# Minibinder design against a RelE/ParE family toxin

The target is a type II toxin-antitoxin system RelE/ParE family toxin from Actinomycetes.

Target sequence: MALFTIEVEPEVRDWLRTLPPREFGVVDVHVGNLAEQSHLLRMPLARPLREGVQELRFTLPPRQVRITYYFAGDTRIVLLTTFCKTRQNERDQVNRAIEVKRICEQSHQPAAHDFSRKG

Starting minibinder: MITLEDVLDKMSPKVREAALKALEKVKEEHPDYLDVTAIVYTGEDFGDPDDVIEAWYFPEINVAIWKLREDGPPYYIVQIGPEEQVDIDAN

In silico complex, binder last:
């Protein structure tokens, strides 16, 4: 049973649609674990960024994928942006995710799409 | 073995005061909170050695403290459960 409902902003939704089924399955596992195991017990899988934005972390070889997110209220997690980690610091990606979060919060509405699993 | 008090003692006086204020709710719920021990992580553990300097996880009180940088002076983030986060600039 999931602790949180996962919602996705359009950038993440569109990105998910580009993935072949095998890669989508990997993302689905990581997002599912976040929804059920979002506690701090599994430190390497997520870390905080600035201003309440956090990042989920995993590999879709050869890419090191990051999905940014935040907790919207007590029961919702909203996936904000996605990017591939390089050797550069994440400052620009953090700033971008913060801006998407601010826009999301100003709408006062749930994100347009729920993350869902198709079997 | 590293305690929460040890981590707070690494901070400048102004940063330590901000961290203690962030942890006021934790102190109320866990009066011995300064004595809890950390699981320590490095930037290599996260694959982000340029962004993560060190992190300390305190499972007994559901707190994590992060020392980070982004091409600047180090700063701290205090997490109190997954939903609460306080960003603290370094001196």
């Amino acid at each position: 049973m999931a602790l949180f409902t996962i919602e996705v902003e359009p950038e993440v939704r569109d990105w998910l649609r580009t993935l072949p089924p095998r890669e989508f399955g990997v993302v689905d596992v990581h997002v599912g674990n976040l929804a059920e195991q979002s506690h701090l017990l599994r430190m390497p899988l997520a870390r905080p960024l600035r201003e309440g934005v956090q990042e989920l972390r995993f590999t879709l070889p050869p890419r090191q994928v990051r999905i940014t997110y935040y907790f919207a209220g007590d029961t919702r997690i909203v996936l904000l942006t996605t990017f591939c980690k390089t050797r550069q610091n994440e400052r620009d990606q953090v700033n971008r995710a913060i801006e998407v979060k601010r826009i999301c919060e100003q709408s006062h509405q749930p994100a347009a799409h729920d993350f869902s699993r198709k079997g | 073995m590293i305690t929460l008090e040890d981590v707070l003692d690494k901070m400048s006086p102004k940063v330590r005061e901000a961290a203690l204020k962030a942890l006021e709710k934790v102190k109320e719920e866990h009066p011995d909170y300064l004595d809890v021990t950390a699981i320590v992580y490095t930037g290599e553990d996260f694959g982000d050695p340029d962004d993560v300097i060190e992190a300390w996880y305190f499972p007994e009180i559901n707190v994590a403290i992060w020392k980070l940088r982004e091409d600047g002076p180090p700063y701290y983030i205090v997490q109190i459960g997954p939903e609460e986060q306080v960003d603290i600039d370094a001196n």

All structures and binding outcomes here are computed predictions, and none was measured in the laboratory.

## Candidate 1

With Glu29→Lys and Glu83→Ser, the binder came out ahead of the starting design in the prediction and became the reference. Position 29, in the binder's second helix, made no lasting contact as either residue. Loop residue 83 still rested on target Phe71, now without an acidic group beside the ring. Elsewhere, binder Asp51 left target Asn89 and the like-charged Glu90 and paired with Arg47 and Arg50, while binder Leu68 settled against Arg50. That better charge match may have helped, though neither mutation can be credited alone.

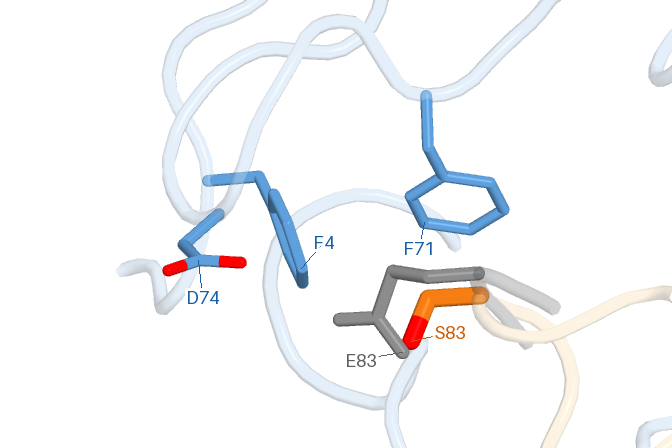
Glu83→Ser near target Phe4, Phe71 and Asp74, with the old side chain in gray, the new one in orange and target residues in blue. Here and below, any dashes link polar atoms that lie close in one sampled model; some don't hold up in repeat predictions, and the text doesn't count them.

## Candidate 2

Pro49→Asp, Val52→Ile, Leu68→Tyr and Gln85→Leu together came out ahead in the prediction, and all were carried into the new reference. In one binder loop, Asp49 formed a salt bridge to target Arg47, at the price of approaching Glu55; its neighbor Asp48 lost those same interactions and a bridge to Arg57. Ile52 packed against Arg47, which valine had only grazed. On the third strand, Tyr68 traded leucine's contact with target Arg50 for a hydrogen bond to the Pro48 backbone. On the fifth, Leu85 lay against target Pro48, Gly52 and Gln54, where glutamine had sat loosely. Closer nonpolar packing plausibly contributed to the gain.

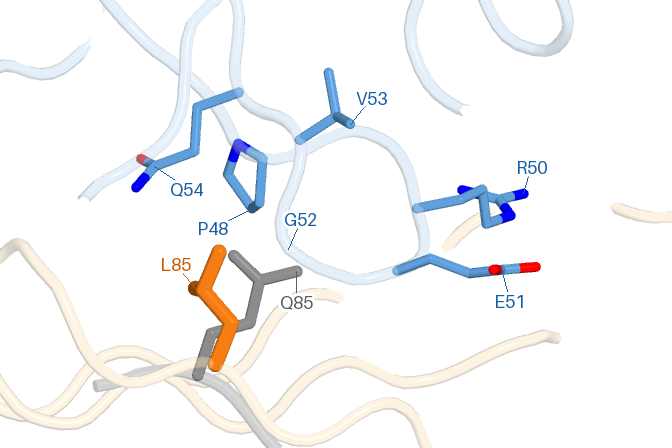
Gln85→Leu beside target Pro48, Gly52, Gln54 and their neighbors.

## Candidate 3

The pair Glu70→Leu and Asp87→Glu came out behind the reference in the prediction. Loop residue 70 went from no stable contact to brushing target Arg50. Glu87, on the fifth strand, kept the hydrogen bond to the target's Glu51 backbone and reached far enough to form a salt bridge with Arg50. Binder Asp71 also paired with target Arg91. These changes looked favorable, so the contacts did not explain the loss.

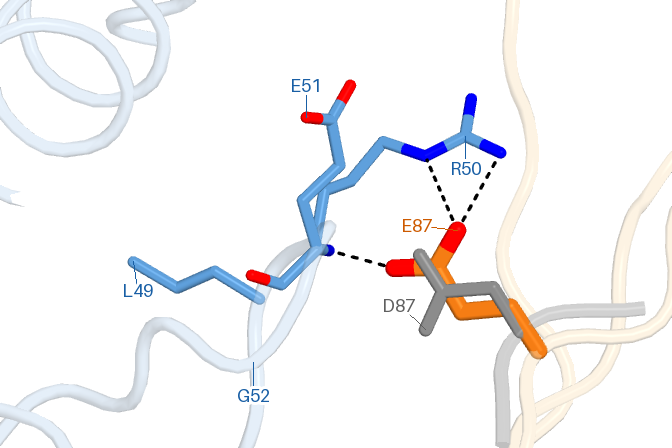
Asp87→Glu alongside target Leu49, Arg50, Glu51 and Gly52.

## Candidate 4

Combining Asp45→Phe with Gln79→Leu put the candidate far behind in the prediction. Loop residue 45 only skimmed target Pro44 before and after, so the new ring probably stayed exposed. On the fourth strand, Gln79 had packed against target Leu41, whereas leucine met His39 and Pro48. The site may suit a polar amide better, but either mutation could have been responsible.

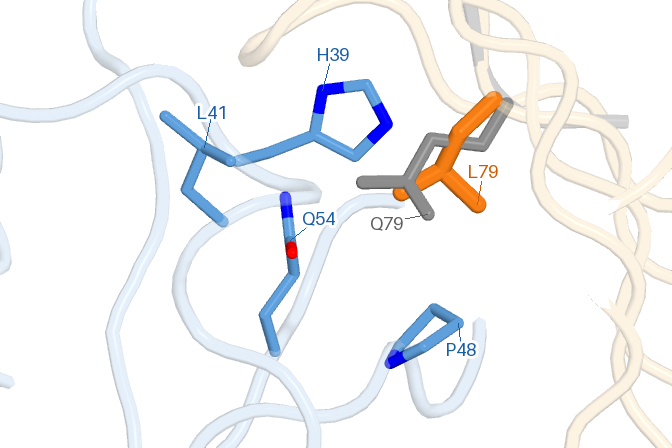
Gln79→Leu among target His39, Leu41, Pro48 and Gln54.

## Candidate 5

Ala55→Glu, Gln79→Pro, Pro82→Glu and Ser83→Pro came out far behind in the prediction, with no reliable placement on the target. In the reference, Ala55 on the second strand lay just within reach of target Met43, and Gln79 met Leu41. Binder Pro82 sat against target Ser38, His39 and Phe71, its backbone hydrogen-bonded to Gln54, while Ser83 also touched Phe71. Charges in these snug spots, or a proline interrupting the fourth strand, could each have been disruptive.

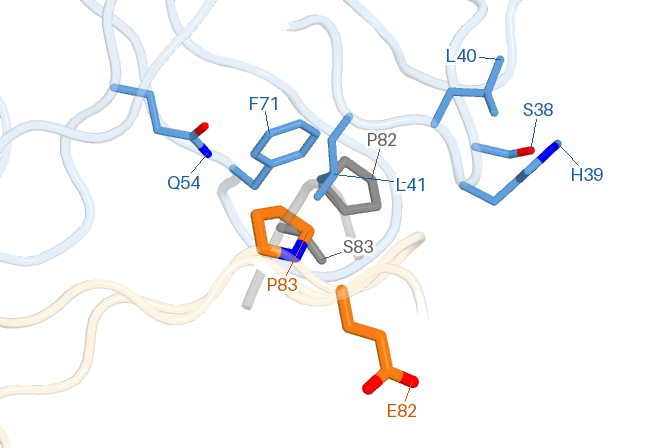
Pro82→Glu and Ser83→Pro, with the variant overlaid on the earlier design's pose, near target Ser38, His39, Gln54 and Phe71.

## Candidate 6

Tyr68→Lys with Pro82→Ile finished far behind the reference in the prediction. Lys68 hydrogen-bonded to the backbone of target Pro48 and Leu49, but brought a positive charge close to Arg47. Ile82 kept proline's contacts and added target Phe4 and Leu40. Binder Asp71 paired with target Arg91, while binder Asp49 approached the like-charged Glu90. Repulsion, loss of the aromatic ring or a less rigid loop may have outweighed the extra packing.

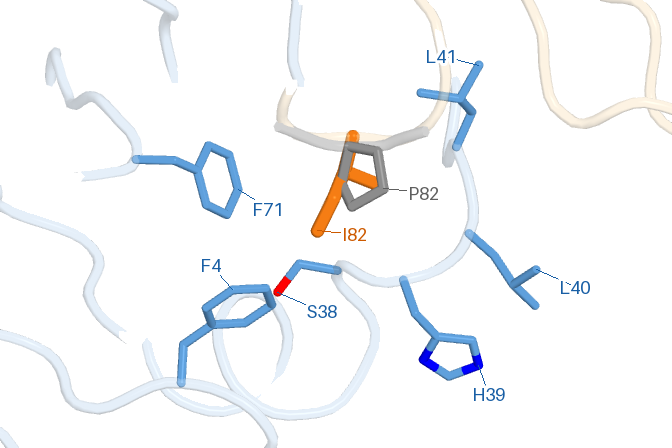
Pro82→Ile surrounded by target Phe4, Ser38, His39, Leu40, Leu41 and Phe71.

## Candidate 7

The next candidate carried Asp51→Ala and Gln79→Leu, and it came out far behind in the prediction. Alanine removed the binder loop's salt bridge from position 51 to target Arg47, leaving only a faint contact. Leu79 gave up target Leu41 and scarcely reached Gln54. Both candidates with Leu79 had fared badly, which cast suspicion on it, although the lost charge pair was also a plausible cause here.

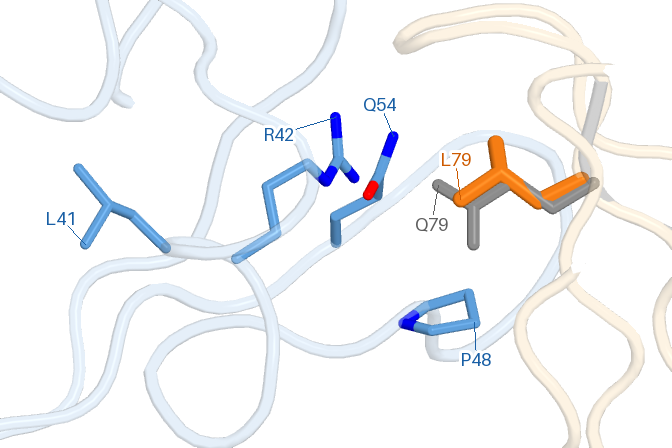
Gln79→Leu near target Leu41, Arg42, Pro48 and Gln54.

## Candidate 8

With Tyr41→Ile, Tyr57→Ser, Ile77→Thr and Pro82→Trp, the design fell far behind in the prediction and could not be positioned with confidence. Binder Tyr41 and Tyr57, on the first and second strands, had both covered target Met43, with Tyr57 also touching Leu41. Binder Ile77, on the fourth strand, had rested on target Pro48. Shrinking these side chains probably stripped away nonpolar packing, and tryptophan may have been too bulky for proline's site.

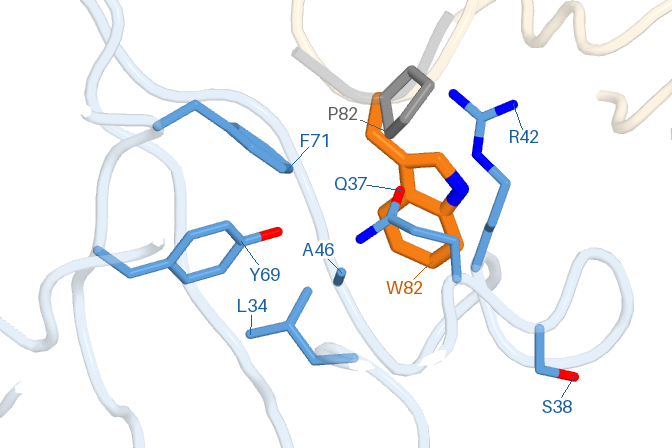
Pro82→Trp with nearby target residues including Gln37, Ser38, Tyr69 and Phe71.

## Candidate 9

Tyr68→Phe and Ser83→Lys came out about level with the reference in the prediction and were not kept. Without the hydroxyl, residue 68 lost its hydrogen bond to target Pro48 and packed on Arg50 instead. Lys83 stayed on target Phe71, reached Phe4 and formed a salt bridge with Asp74. Unless the two effects cancelled, the ring at 68 mattered more than its hydroxyl, and position 83 had room for a long side chain.

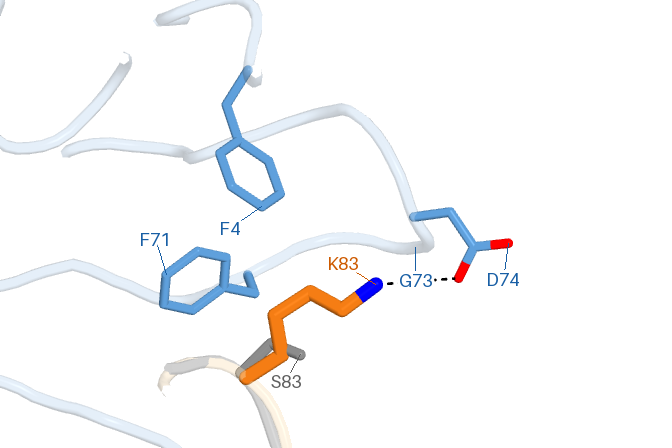
Ser83→Lys near target Phe4, Phe71, Gly73 and Asp74.

## Candidate 10

Tyr41→Phe, Phe46→Leu, Tyr68→Asn and Asp87→Thr left the binder far behind in the prediction. Phe41 held target Met43 and added Pro44, while binder Ala64 and Trp66 gained contacts with Met43 and Pro44, respectively. In the loop, Leu46 kept Pro44 and its backbone hydrogen bond to target Arg57, but no longer packed on Met43 or Arg57. Asn68 and Thr87 lost their hydrogen bonds to the target backbone at Pro48 and Glu51. These scattered losses probably outweighed the gains.

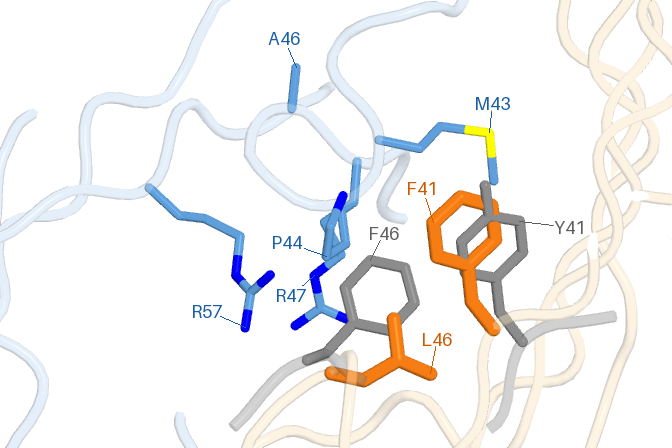
Phe46→Leu and Tyr41→Phe around target Met43, Pro44, Arg47 and Arg57.

## Candidate 11

The combination of Glu70→Met, Tyr75→Arg, Pro82→Leu and Leu85→Arg came out far behind in the prediction and yielded no trustworthy binding pose. Binder Glu70 and the fourth strand's Tyr75 had no persistent contacts in the reference, but Pro82 and Leu85 were both well seated around target Gln54. Arginine at 85 put a charge where leucine had packed, and both new arginines may have been repelled by this arginine-rich face of the target.

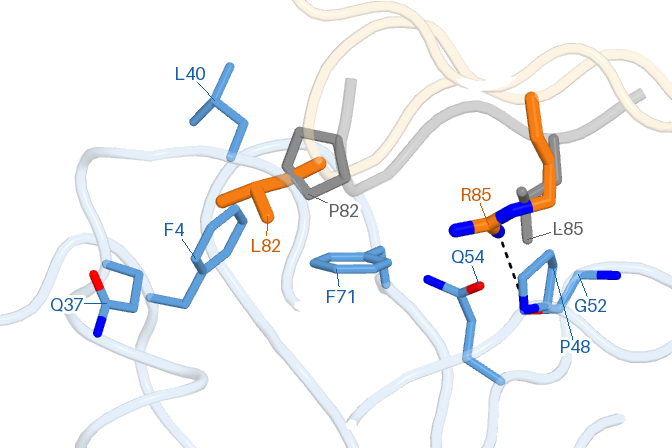
Pro82→Leu and Leu85→Arg near target Leu40, Pro48, Gly52, Gln54 and Phe71.

## Candidate 12

Tyr68→Gln, Glu70→Leu, Ser83→Asn and Asp87→Thr also came out far behind in the prediction. Gln68 hydrogen-bonded to target Arg47 and the Pro48 backbone, Leu70 packed on Arg50 and Val94, and Asn83 stayed on Phe71. Binder Asp51, Asp71 and Tyr75 gained contacts too. However, Thr87 lost the hydrogen bond to target Glu51, and binder Leu85 slipped off target Gly52. The missing ring at 68 and a loosened fifth strand were possible causes; new hydrogen bonds evidently did not compensate.

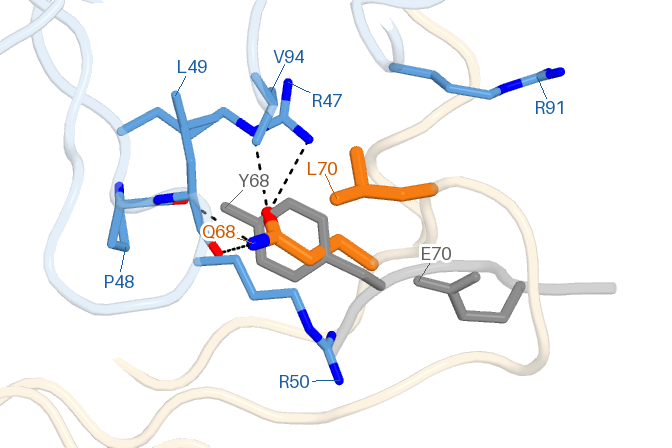
Tyr68→Gln and Glu70→Leu near target Arg47, Pro48, Arg50, Arg91 and Val94.

## Candidate 13

Pro73→Lys and Leu85→Gln placed the candidate behind the reference in the prediction. Loop position 73 stayed clear of the target. The restored Gln85 touched target Gly52 and hydrogen-bonded to the Leu49 backbone, but gave up packing on Pro48 and Gln54. Binder Asp71, Ile77 and Gln79 picked up contacts, apparently to little benefit. The result pointed toward leucine at 85, although removing Pro73 could also have loosened its loop.

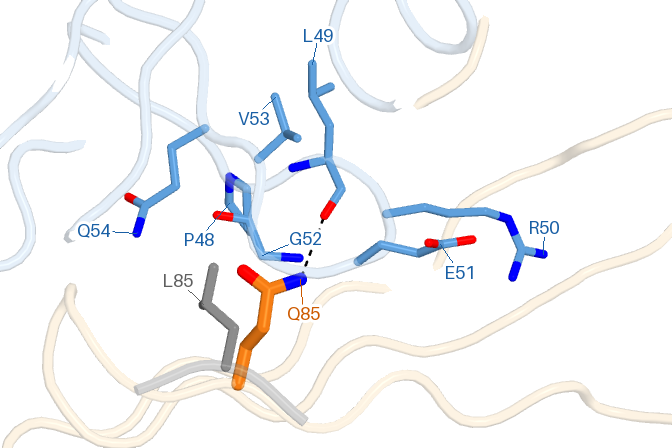
Leu85→Gln beside the target stretch from Pro48 to Gln54.

## Candidate 14

With Leu34→Glu in a loop and Val78→Ile on the fourth strand, the prediction was essentially unchanged, and the reference stayed. Neither binder position engaged the target before or after, consistent with the neutral result.

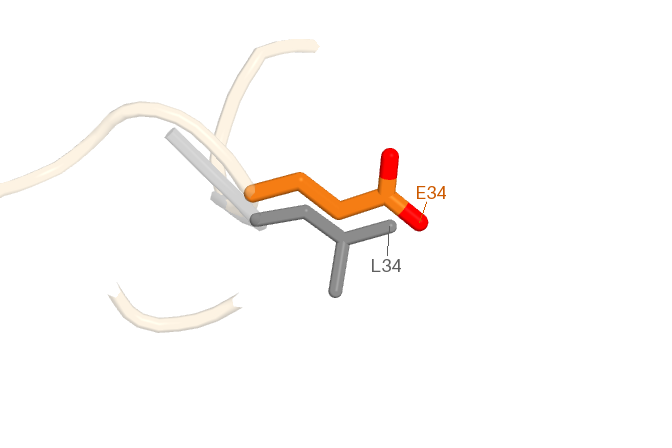
Leu34→Glu, with no target residue close enough to be drawn.

## Candidate 15

Ser83→Ala together with Leu85→Glu came out behind in the prediction. Ala83 preserved the contact with target Phe71. Glu85 touched target Gly52 and hydrogen-bonded to its backbone, but lost Pro48 and Gln54. Binder Gln79 moved onto target Pro48, and binder Asp49 neared the like-charged Glu90. As with glutamine, a polar group at 85 seemed a poor substitute for leucine's packing.

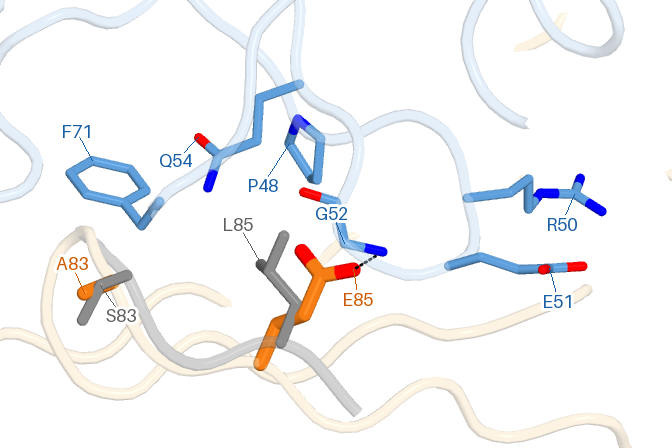
Leu85→Glu and Ser83→Ala near target Pro48, Gly52, Gln54 and Phe71.

## Candidate 16

Met11→Leu and Ile39→Glu came out ahead in the prediction, and this candidate became the reference. Neither position, in a loop and the first strand respectively, held a contact with the target before or after. Binder Tyr68 did gain packing on target Arg50. Added negative charge might have suited the basic target surface, but the contacts gave no direct explanation.

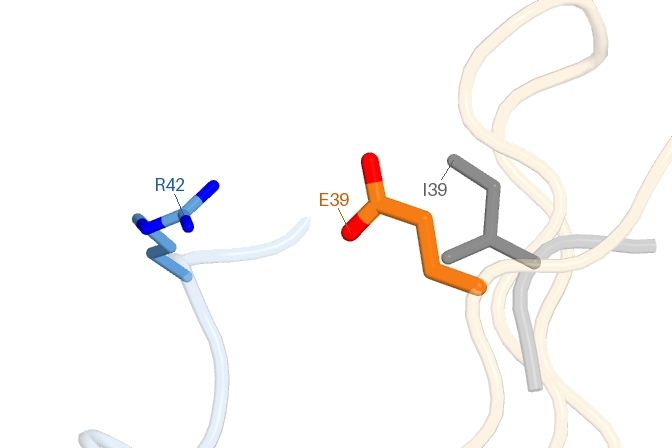
Ile39→Glu with target Arg42.

## The final design

Candidate 16 was the best overall, far ahead of the start in the prediction and with a confidently modelled interface. It carried Met11→Leu, Glu29→Lys, Ile39→Glu, Pro49→Asp, Val52→Ile, Leu68→Tyr, Glu83→Ser and Gln85→Leu.

Final sequence: MITLEDVLDKLSPKVREAALKALEKVKEKHPDYLDVTAEVYTGEDFGDDDDIIEAWYFPEINVAIWKYREDGPPYYIVQIGPSELVDIDAN

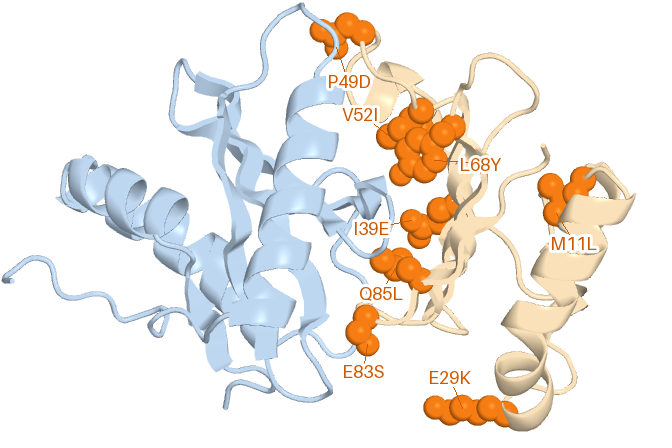
The final complex, with the target in pale blue, the binder in pale orange and side chains that differ from the start as orange spheres.

## What this target wants from a binder

The predictions favored nonpolar cover for target Met43 and Pro48. Binder Tyr41, Phe46, Tyr57 and Trp66 surrounded Met43 with aromatic rings, joined by the small Ala55. Trp66, Ile77 and Leu85 covered Pro48, and position 85 did best as leucine.

Target Arg47 and Arg50 each took both an acidic partner and a packing partner: binder Asp51 with Ile52 for the former, and Glu70 with Tyr68 and Tyr75 for the latter. An aromatic ring was favored at 68. Around these contacts, binder Asn62 hydrogen-bonded to the target backbone at Ser38 and Leu40, Gln79 to Gln54, and Asp87 to the Glu51 backbone. Binder Pro82 fitted against target residues 37 to 39 and Phe71, while position 83 appeared more tolerant.

The predictions argued against replacing Pro82, Gln79 or Asp87, shrinking the aromatics, putting polar residues at 68 or 85, and placing positive charge near the target's arginines. Because mutations always came in groups, these preferences remain inferences, and extra contacts alone did not guarantee better predicted binding.